# Designing a minibinder against a NifU C-terminal domain

The surface covered by this binder ran from a largely hydrophobic helix bearing two glutamates, across a strand and a loop with an exposed phenylalanine, to another greasy helix near the end of the chain. It belonged to the NIF system FeS cluster assembly NifU C-terminal domain-containing protein from Veillonellaceae.

Target sequence: MPTLTQLESLFNKKIRPSLQSHGGNVEIISYENNHLHIRLTGQCSGCPSALITTEELITQTVQEHFPEIKRVQLAFGVSASLIETAKQMLQKSKGAKHS

The starting design was a helical minibinder of 85 residues: SLFMIRKLFRETREFLKRKKKEEPEYADKVEKIIKFLNMVEREAKTKEKVVEGIKAVFNLMIINLGISLREMEPLVELLFSVANN

Every structure and verdict on binding here was predicted by computer, and none was measured. A script made each mutant from the incumbent, meaning the best design up to that point. Throughout, replaced residues belong to the binder, and the partners they touched belong to the target.

Mutant 1. Phe58Tyr added a hydroxyl to a helix 3 ring that rested on the target's Phe76, while Leu69Lys changed a helix 4 leucine nestled among Leu51, Ile52, Glu55, Leu74 and Phe76. Predicted affinity decreased sharply, and the binder could not be placed reliably. Burying a charge in that mostly hydrophobic patch was a likely cause, though the tyrosine may have contributed.

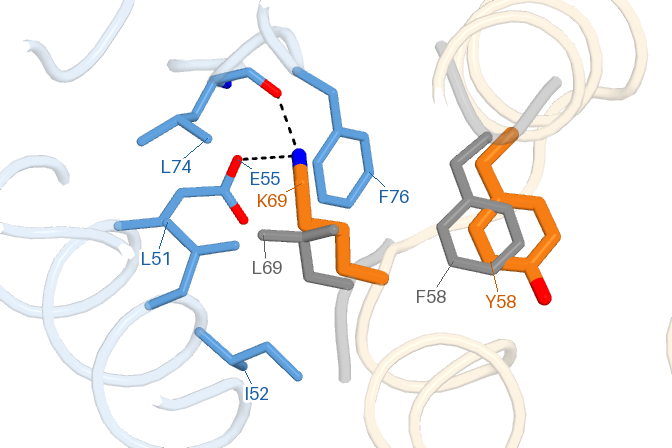
Leu69Lys and Phe58Tyr, with old side chains in gray, new ones in orange, and target Leu51, Ile52, Glu55, Leu74 and Phe76 in blue. These views use one predicted model apiece and draw its polar contacts as dashes; the description keeps to bonds found in a majority of the models.

Mutant 2. Lys32Asn shortened a helix 2 residue that hydrogen-bonded to Ser93 and the backbone of Leu90, and Glu73Ala trimmed a helix 4 contact with Ile52. The pair was predicted to be tolerated, without displacing the starting design. Asn32 kept the Ser93 bond but lost the other, Ala73 only grazed Ile52, and the binder's Met39 settled against Met89. Neither original side chain seemed essential.

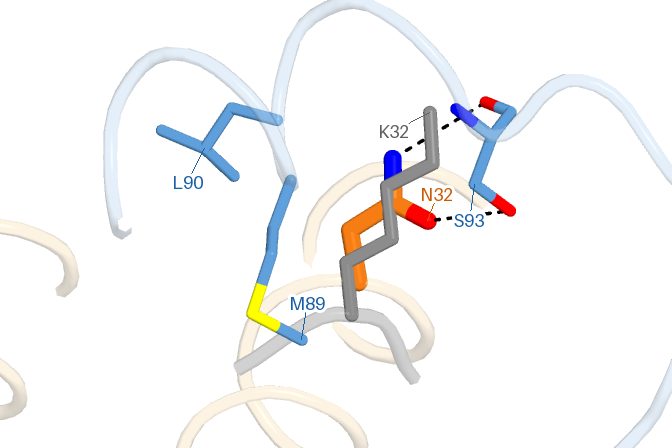
Lys32Asn beside target Met89, Leu90 and Ser93.

Mutant 3. Met39Ser altered a helix 2 residue that just brushed Thr85 and Met89. It came with Asn59Ile in helix 3, where the asparagine lay against Ala75 and Phe76 and hydrogen-bonded to the latter's backbone. This was a far poorer predicted binder, with no dependable binding mode. Isoleucine's side chain cannot make that bond, which may explain much of the loss.

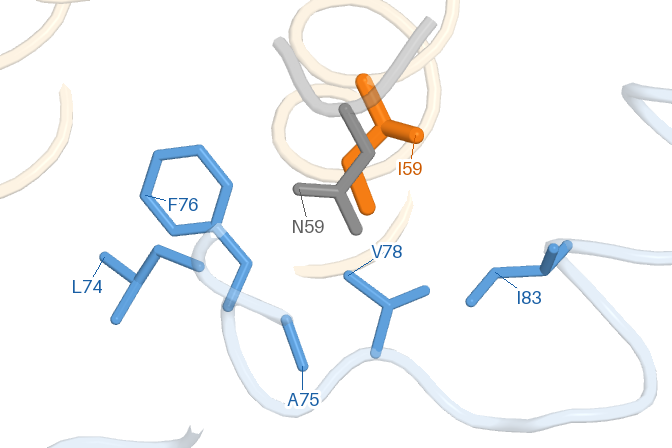
Asn59Ile with target Ala75, Phe76, Val78 and Ile83.

Mutant 4. Two rings changed through Phe36Tyr and Phe80Asn. Phe36, in helix 2, had covered Leu82, Thr85, Ala86 and Met89, while Phe80, in helix 4, had covered Gly46, Pro48 and Leu51. Predicted affinity decreased, and the complex became uncertain. Both replacements added polarity at hydrophobic contacts, so either could have been responsible.

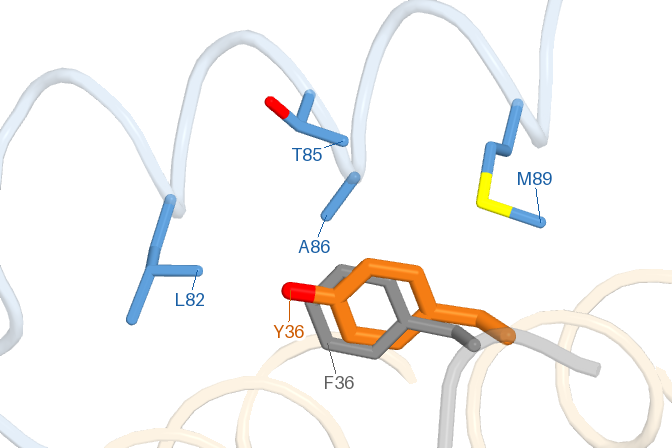
Phe36Tyr against target Leu82, Thr85, Ala86 and Met89.

Mutant 5. Phe36Leu removed the ring from the target's Leu82 to Met89 stretch, and Leu69Phe put one where leucine had met Leu51, Leu74 and their neighbours. The result was expected to be a weaker binder, and its position on the target was unresolved. Since both sites stayed hydrophobic, shape probably mattered at one or both.

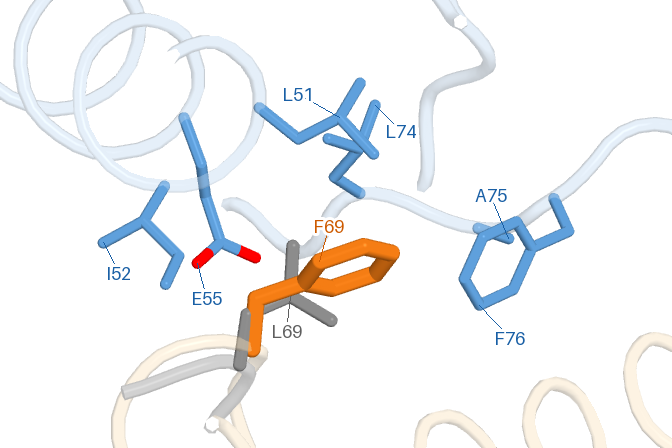
Leu69Phe among target Leu51, Ile52, Glu55, Leu74 and Phe76.

Mutant 6. Phe36His made the ring facing Leu82 and Met89 smaller and more polar. In helix 4, Arg70Ala removed a side chain that leaned on Ile52 and formed a salt bridge with Glu56. The combination was predicted to be severely damaging. No trustworthy complex emerged, but poorer hydrophobic packing and the missing charge pair were both plausible causes.

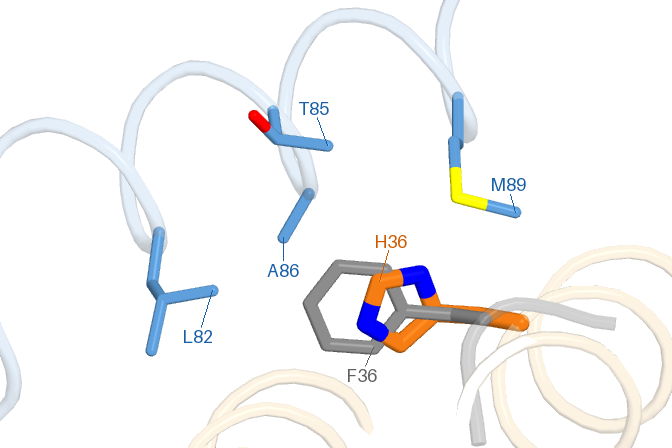
Phe36His facing target Leu82, Thr85, Ala86 and Met89.

Mutant 7. Lys32Ser cut back the lysine that reached Leu90 and Ser93, and Phe36Tyr again changed the ring lying along that same target helix. Predicted affinity was essentially unchanged, so the incumbent stayed. Ser32 held only the Ser93 bond, and Tyr36 kept Thr85, Ala86 and Met89 while losing Leu82. Tolerance of tyrosine here pointed to Phe80Asn as the likelier problem in mutant 4.

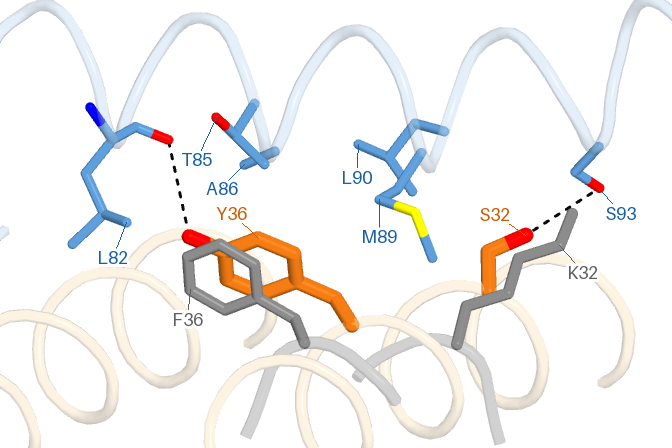
Phe36Tyr and Lys32Ser along target Leu82, Thr85, Ala86, Met89, Leu90 and Ser93.

Mutant 8. Glu52Tyr replaced a helix 3 glutamate that touched Val78 and Leu82 and hydrogen-bonded to the Ser79 backbone, while Phe80Met changed the ring over Gly46, Pro48 and Leu51. Predicted affinity decreased steeply, leaving no clear docking arrangement. The cost may have come from disturbing the backbone bond, from trading a flat ring for a flexible chain, or from both.

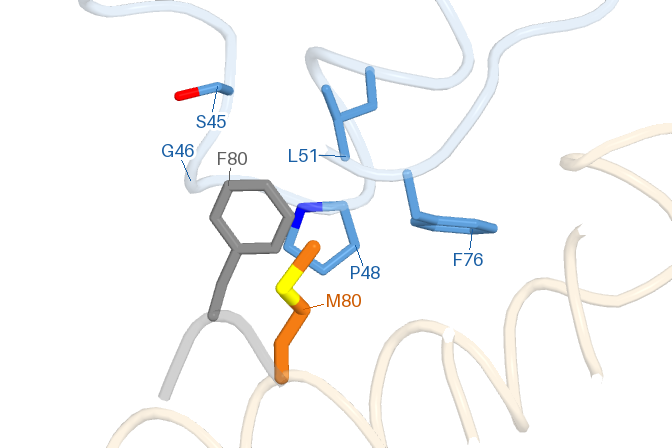
Phe80Met near target Gly46, Pro48 and Leu51.

Mutant 9. Lys35Ile changed a helix 2 residue in glancing contact with Met89, and Leu69Tyr changed the leucine seated against Leu51, Ile52 and Leu74. This mutant was expected to be a much weaker binder, and its placement was unreliable. Lysine, phenylalanine and tyrosine at position 69 had now all accompanied losses, suggesting a site suited to a medium-sized aliphatic side chain.

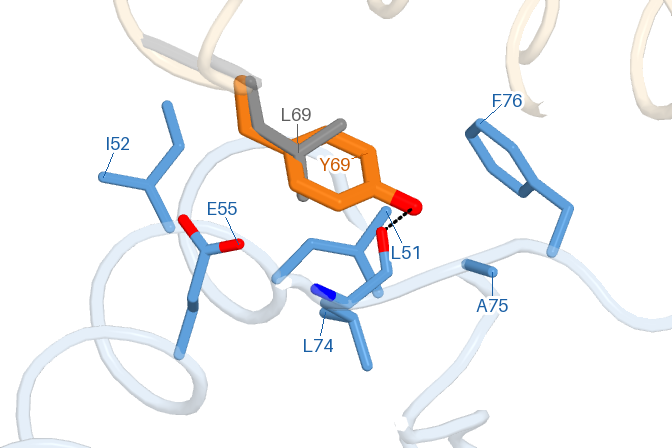
Leu69Tyr amid target Leu51, Ile52, Glu55, Leu74 and Phe76.

Mutant 10. Lys55Ala shortened a helix 3 side chain lying on Phe76, and Leu69Lys again put a charge in the adjoining hydrophobic patch. Together they were predicted to be highly damaging, and no credible interface formed. The resemblance to mutant 1 strengthened the suspicion against Lys69, although it was never tested alone.

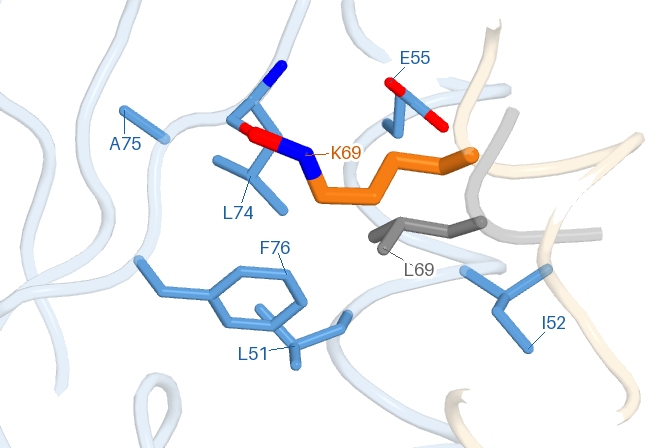
Leu69Lys with target Leu51, Ile52, Glu55, Leu74 and Phe76.

Mutant 11. Within helix 3, Phe58Met replaced the ring on Phe76, and Ile63Phe enlarged a residue that scarcely reached His37 and Gln73. Predicted affinity increased greatly, and this became the incumbent. Met58 still touched Phe76, while Phe63 reached Ile29, His37 and Ala75. The binder lost Ile62's backbone bond to Gln73 and Leu69's contact with Ile52. The new ring probably filled unused space over the target's strands, though methionine may have shared the credit.

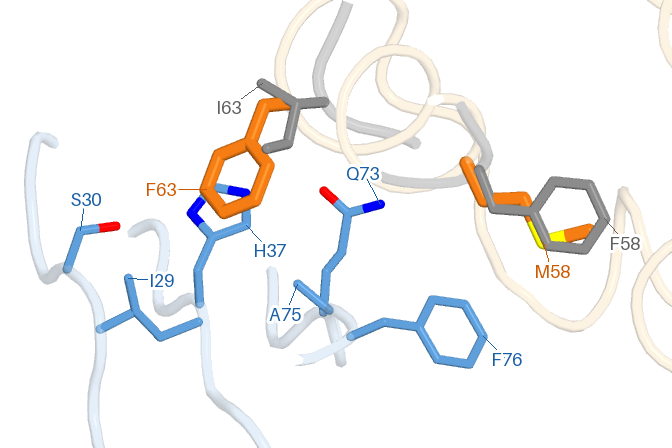
Ile63Phe and Phe58Met beside target Ile29, His37, Ala75 and Phe76.

Mutant 12. Ile67Thr altered a loop residue whose backbone bonded to Gln73, and Glu73Pro replaced the binder glutamate resting on Ile52. The result was a poorer predicted binder than mutant 11. Thr67 preserved the bond, but Pro73 made no lasting contact, and distant contacts slipped, including binder Phe36 with Thr85. Alanine had been tolerated at position 73, so proline's tendency to distort a helix was a reasonable suspect.

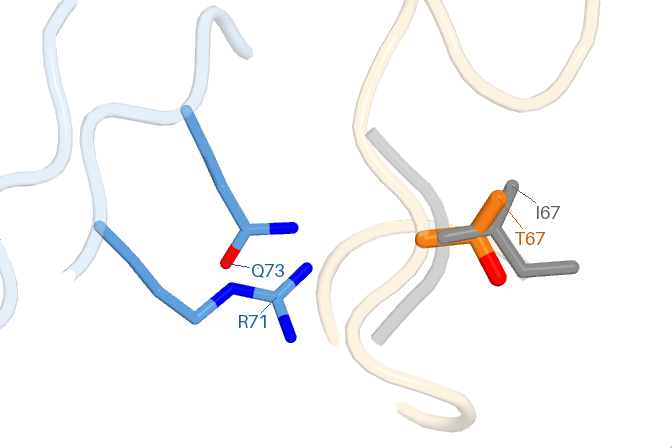
Ile67Thr near target Arg71 and Gln73, with the old binder laid onto the new pose.

Mutant 13. Ile62Lys introduced a charge where helix 3 touched Gln73, and Val76Leu lengthened a helix 4 residue that touched Pro48. The pair was predicted to be advantageous, and both replacements were carried forward. Lys62 formed a salt bridge with Glu55, bonded to Gln73 through both backbone and side chain, and lay against Leu74. Leu76 added Ile52 and the target's Phe76 to its contacts, and binder Leu69 regained Ile52. Polar pairing and fuller packing could each have helped.

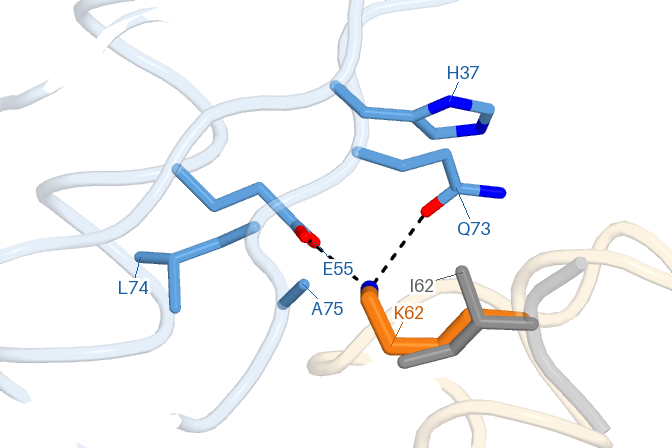
Ile62Lys with target Glu55, Gln73 and Leu74.

Mutant 14. Phe63Ile took away the ring, which in the new incumbent rested on His37. Leu76Ile reshaped the side chain spanning Pro48, Ile52 and Phe76. A large decrease in predicted affinity followed. Ile63 still met His37, but Ile76 reached only Pro48. Branching closer to the backbone apparently cost reach at position 76, and the missing ring may have added to the loss.

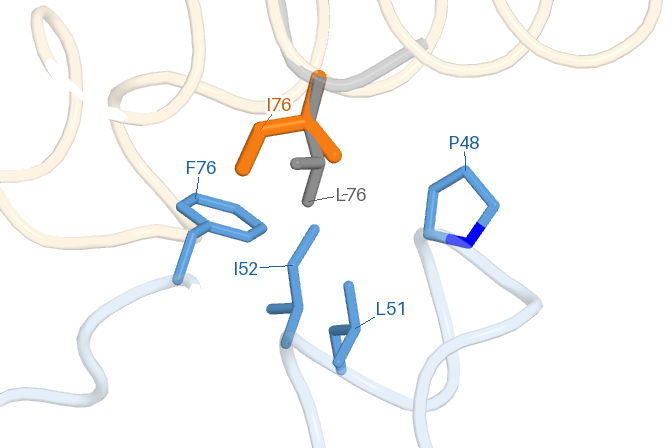
Leu76Ile against target Pro48, Leu51, Ile52 and Phe76.

Mutant 15. Phe63Ile again removed the ring on His37, this time with Arg70Lys at the residue that touched Ile52 and paired with Glu56. This was expected to be a weaker binder. The His37 and Ile52 contacts survived, but the salt bridge did not. Arginine's longer, broader tip may have suited Glu56 better, though its effect could not be separated from that of position 63.

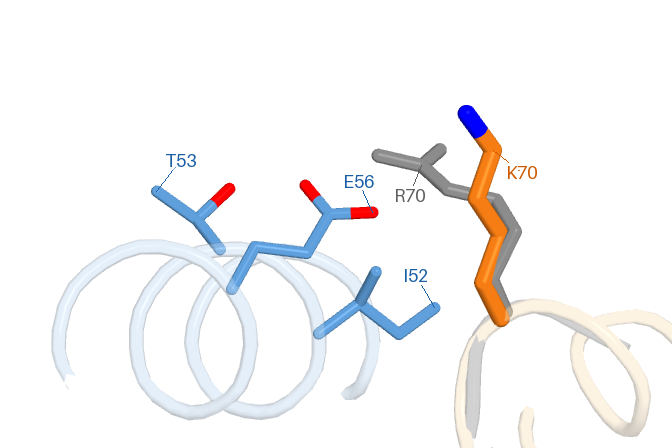
Arg70Lys beside target Ile52, Thr53 and Glu56.

Mutant 16. Ala56Met enlarged a small helix 3 residue tucked against Val78 and Leu82, while Asn59Phe replaced the amide bonded to the Phe76 backbone. Predicted affinity decreased markedly. Met56 now met Leu82 and Ala86, and Phe59 lay on Ile83 and Lys87, with the backbone bond gone. Binder residues Lys32, Phe36 and Glu52 also lost contacts, as though the added bulk had shifted the target's last helix.

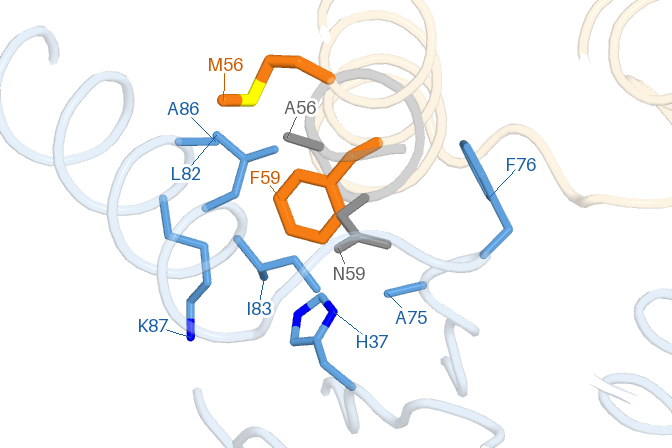
Asn59Phe and Ala56Met among target Phe76, Leu82, Ile83, Ala86 and Lys87.

Mutant 17. Lys35Glu reversed a charge at the fringe near Met89, and Lys62Ile removed the lysine engaging Glu55, Gln73 and Leu74. These replacements were predicted to be damaging. Glu35 remained peripheral, whereas Ile62 kept only a nonpolar contact with Gln73, and binder Leu69 lost Ile52 and a backbone bond to Glu55. That pattern suggested that Lys62 had contributed to the gain in mutant 13.

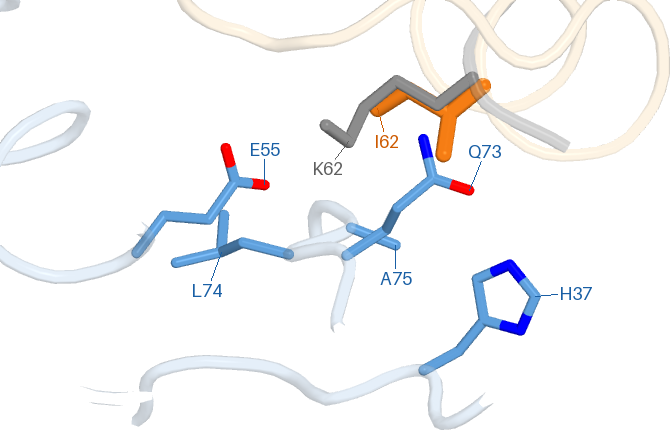
Lys62Ile near target Glu55, Gln73 and Leu74.

Mutant 18. Gly53Ile added a side chain where helix 3 skimmed Leu82, and Asn59Val changed the asparagine on Ala75 and Phe76. This was a much poorer predicted binder. Ile53 still hardly met Leu82, while Val59 touched Phe76 and Ile83 without a hydrogen bond, and nearby contacts rearranged. Every hydrophobic replacement of Asn59 had accompanied a large loss, implicating its bond to the backbone, although each came with a second change.

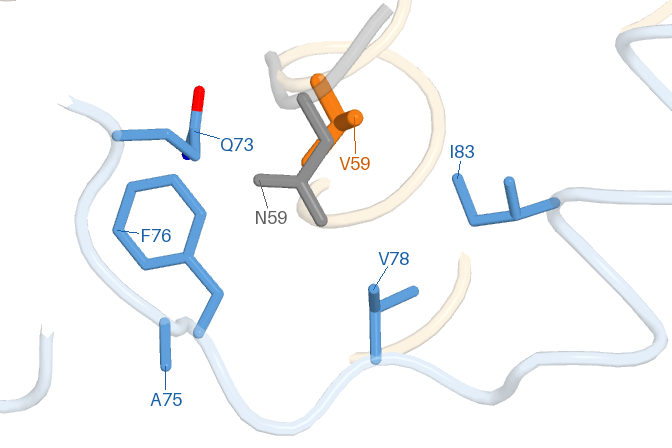
Asn59Val with target Ala75, Phe76, Val78 and Ile83.

Mutant 19. Lys62Asn put a short, neutral amide in place of the partner of Glu55 and Gln73, and Leu76Val shortened the residue covering Pro48, Ile52 and Phe76. Predicted affinity decreased. Asn62 hydrogen-bonded to Gln73 and the Leu74 backbone but offered no salt bridge, and Val76 touched only Pro48. Those hydrogen bonds seemingly could not offset the combined loss of charge and packing.

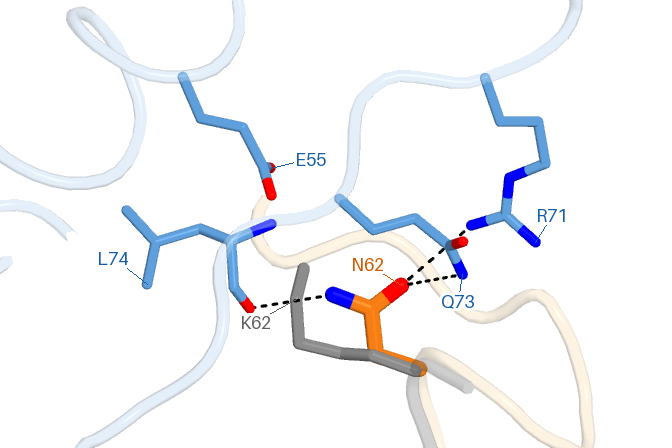
Lys62Asn beside target Glu55, Arg71, Gln73 and Leu74.

The best design overall was mutant 13, which carried Phe58Met, Ile62Lys, Ile63Phe and Val76Leu. It was a far better predicted binder than the starting design, with a confidently modelled interface.

Final sequence: SLFMIRKLFRETREFLKRKKKEEPEYADKVEKIIKFLNMVEREAKTKEKVVEGIKAVMNLMKFNLGISLREMEPLLELLFSVANN

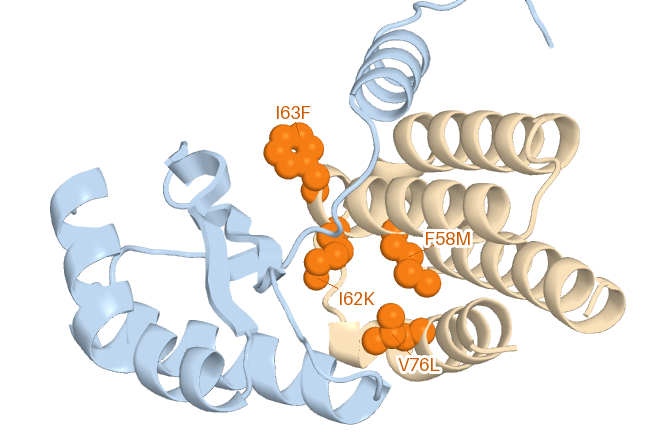
The final complex, with the target in pale blue, the binder in pale orange and the side chains that differ from the start as orange spheres.

The predictions favored a binder that fitted hydrophobic side chains closely to both target helices. Around the target's Pro48, Leu51, Ile52 and Phe76, that meant leucines at binder positions 69 and 76 and phenylalanine at 80. Along the target's Leu82 to Leu90, it meant phenylalanine or tyrosine at binder position 36, supported by Ala56 and Leu60. In the middle, the best design set Phe63 on the target's His37 and Met58 on its Phe76.

They also favored well-placed polar groups: binder Asn59 bonding to the Phe76 backbone, Lys62 engaging Glu55 and Gln73, and Arg70 pairing with Glu56. Binder positions 32 and 73 accepted smaller residues. Because replacements always came in pairs, these individual preferences remain inferences. With that caution, the predictions argued against a charge or a ring at 69, a hydrophobic residue at 59, valine or isoleucine at 76, proline within helix 4, and giving up the rings at 63 and 80.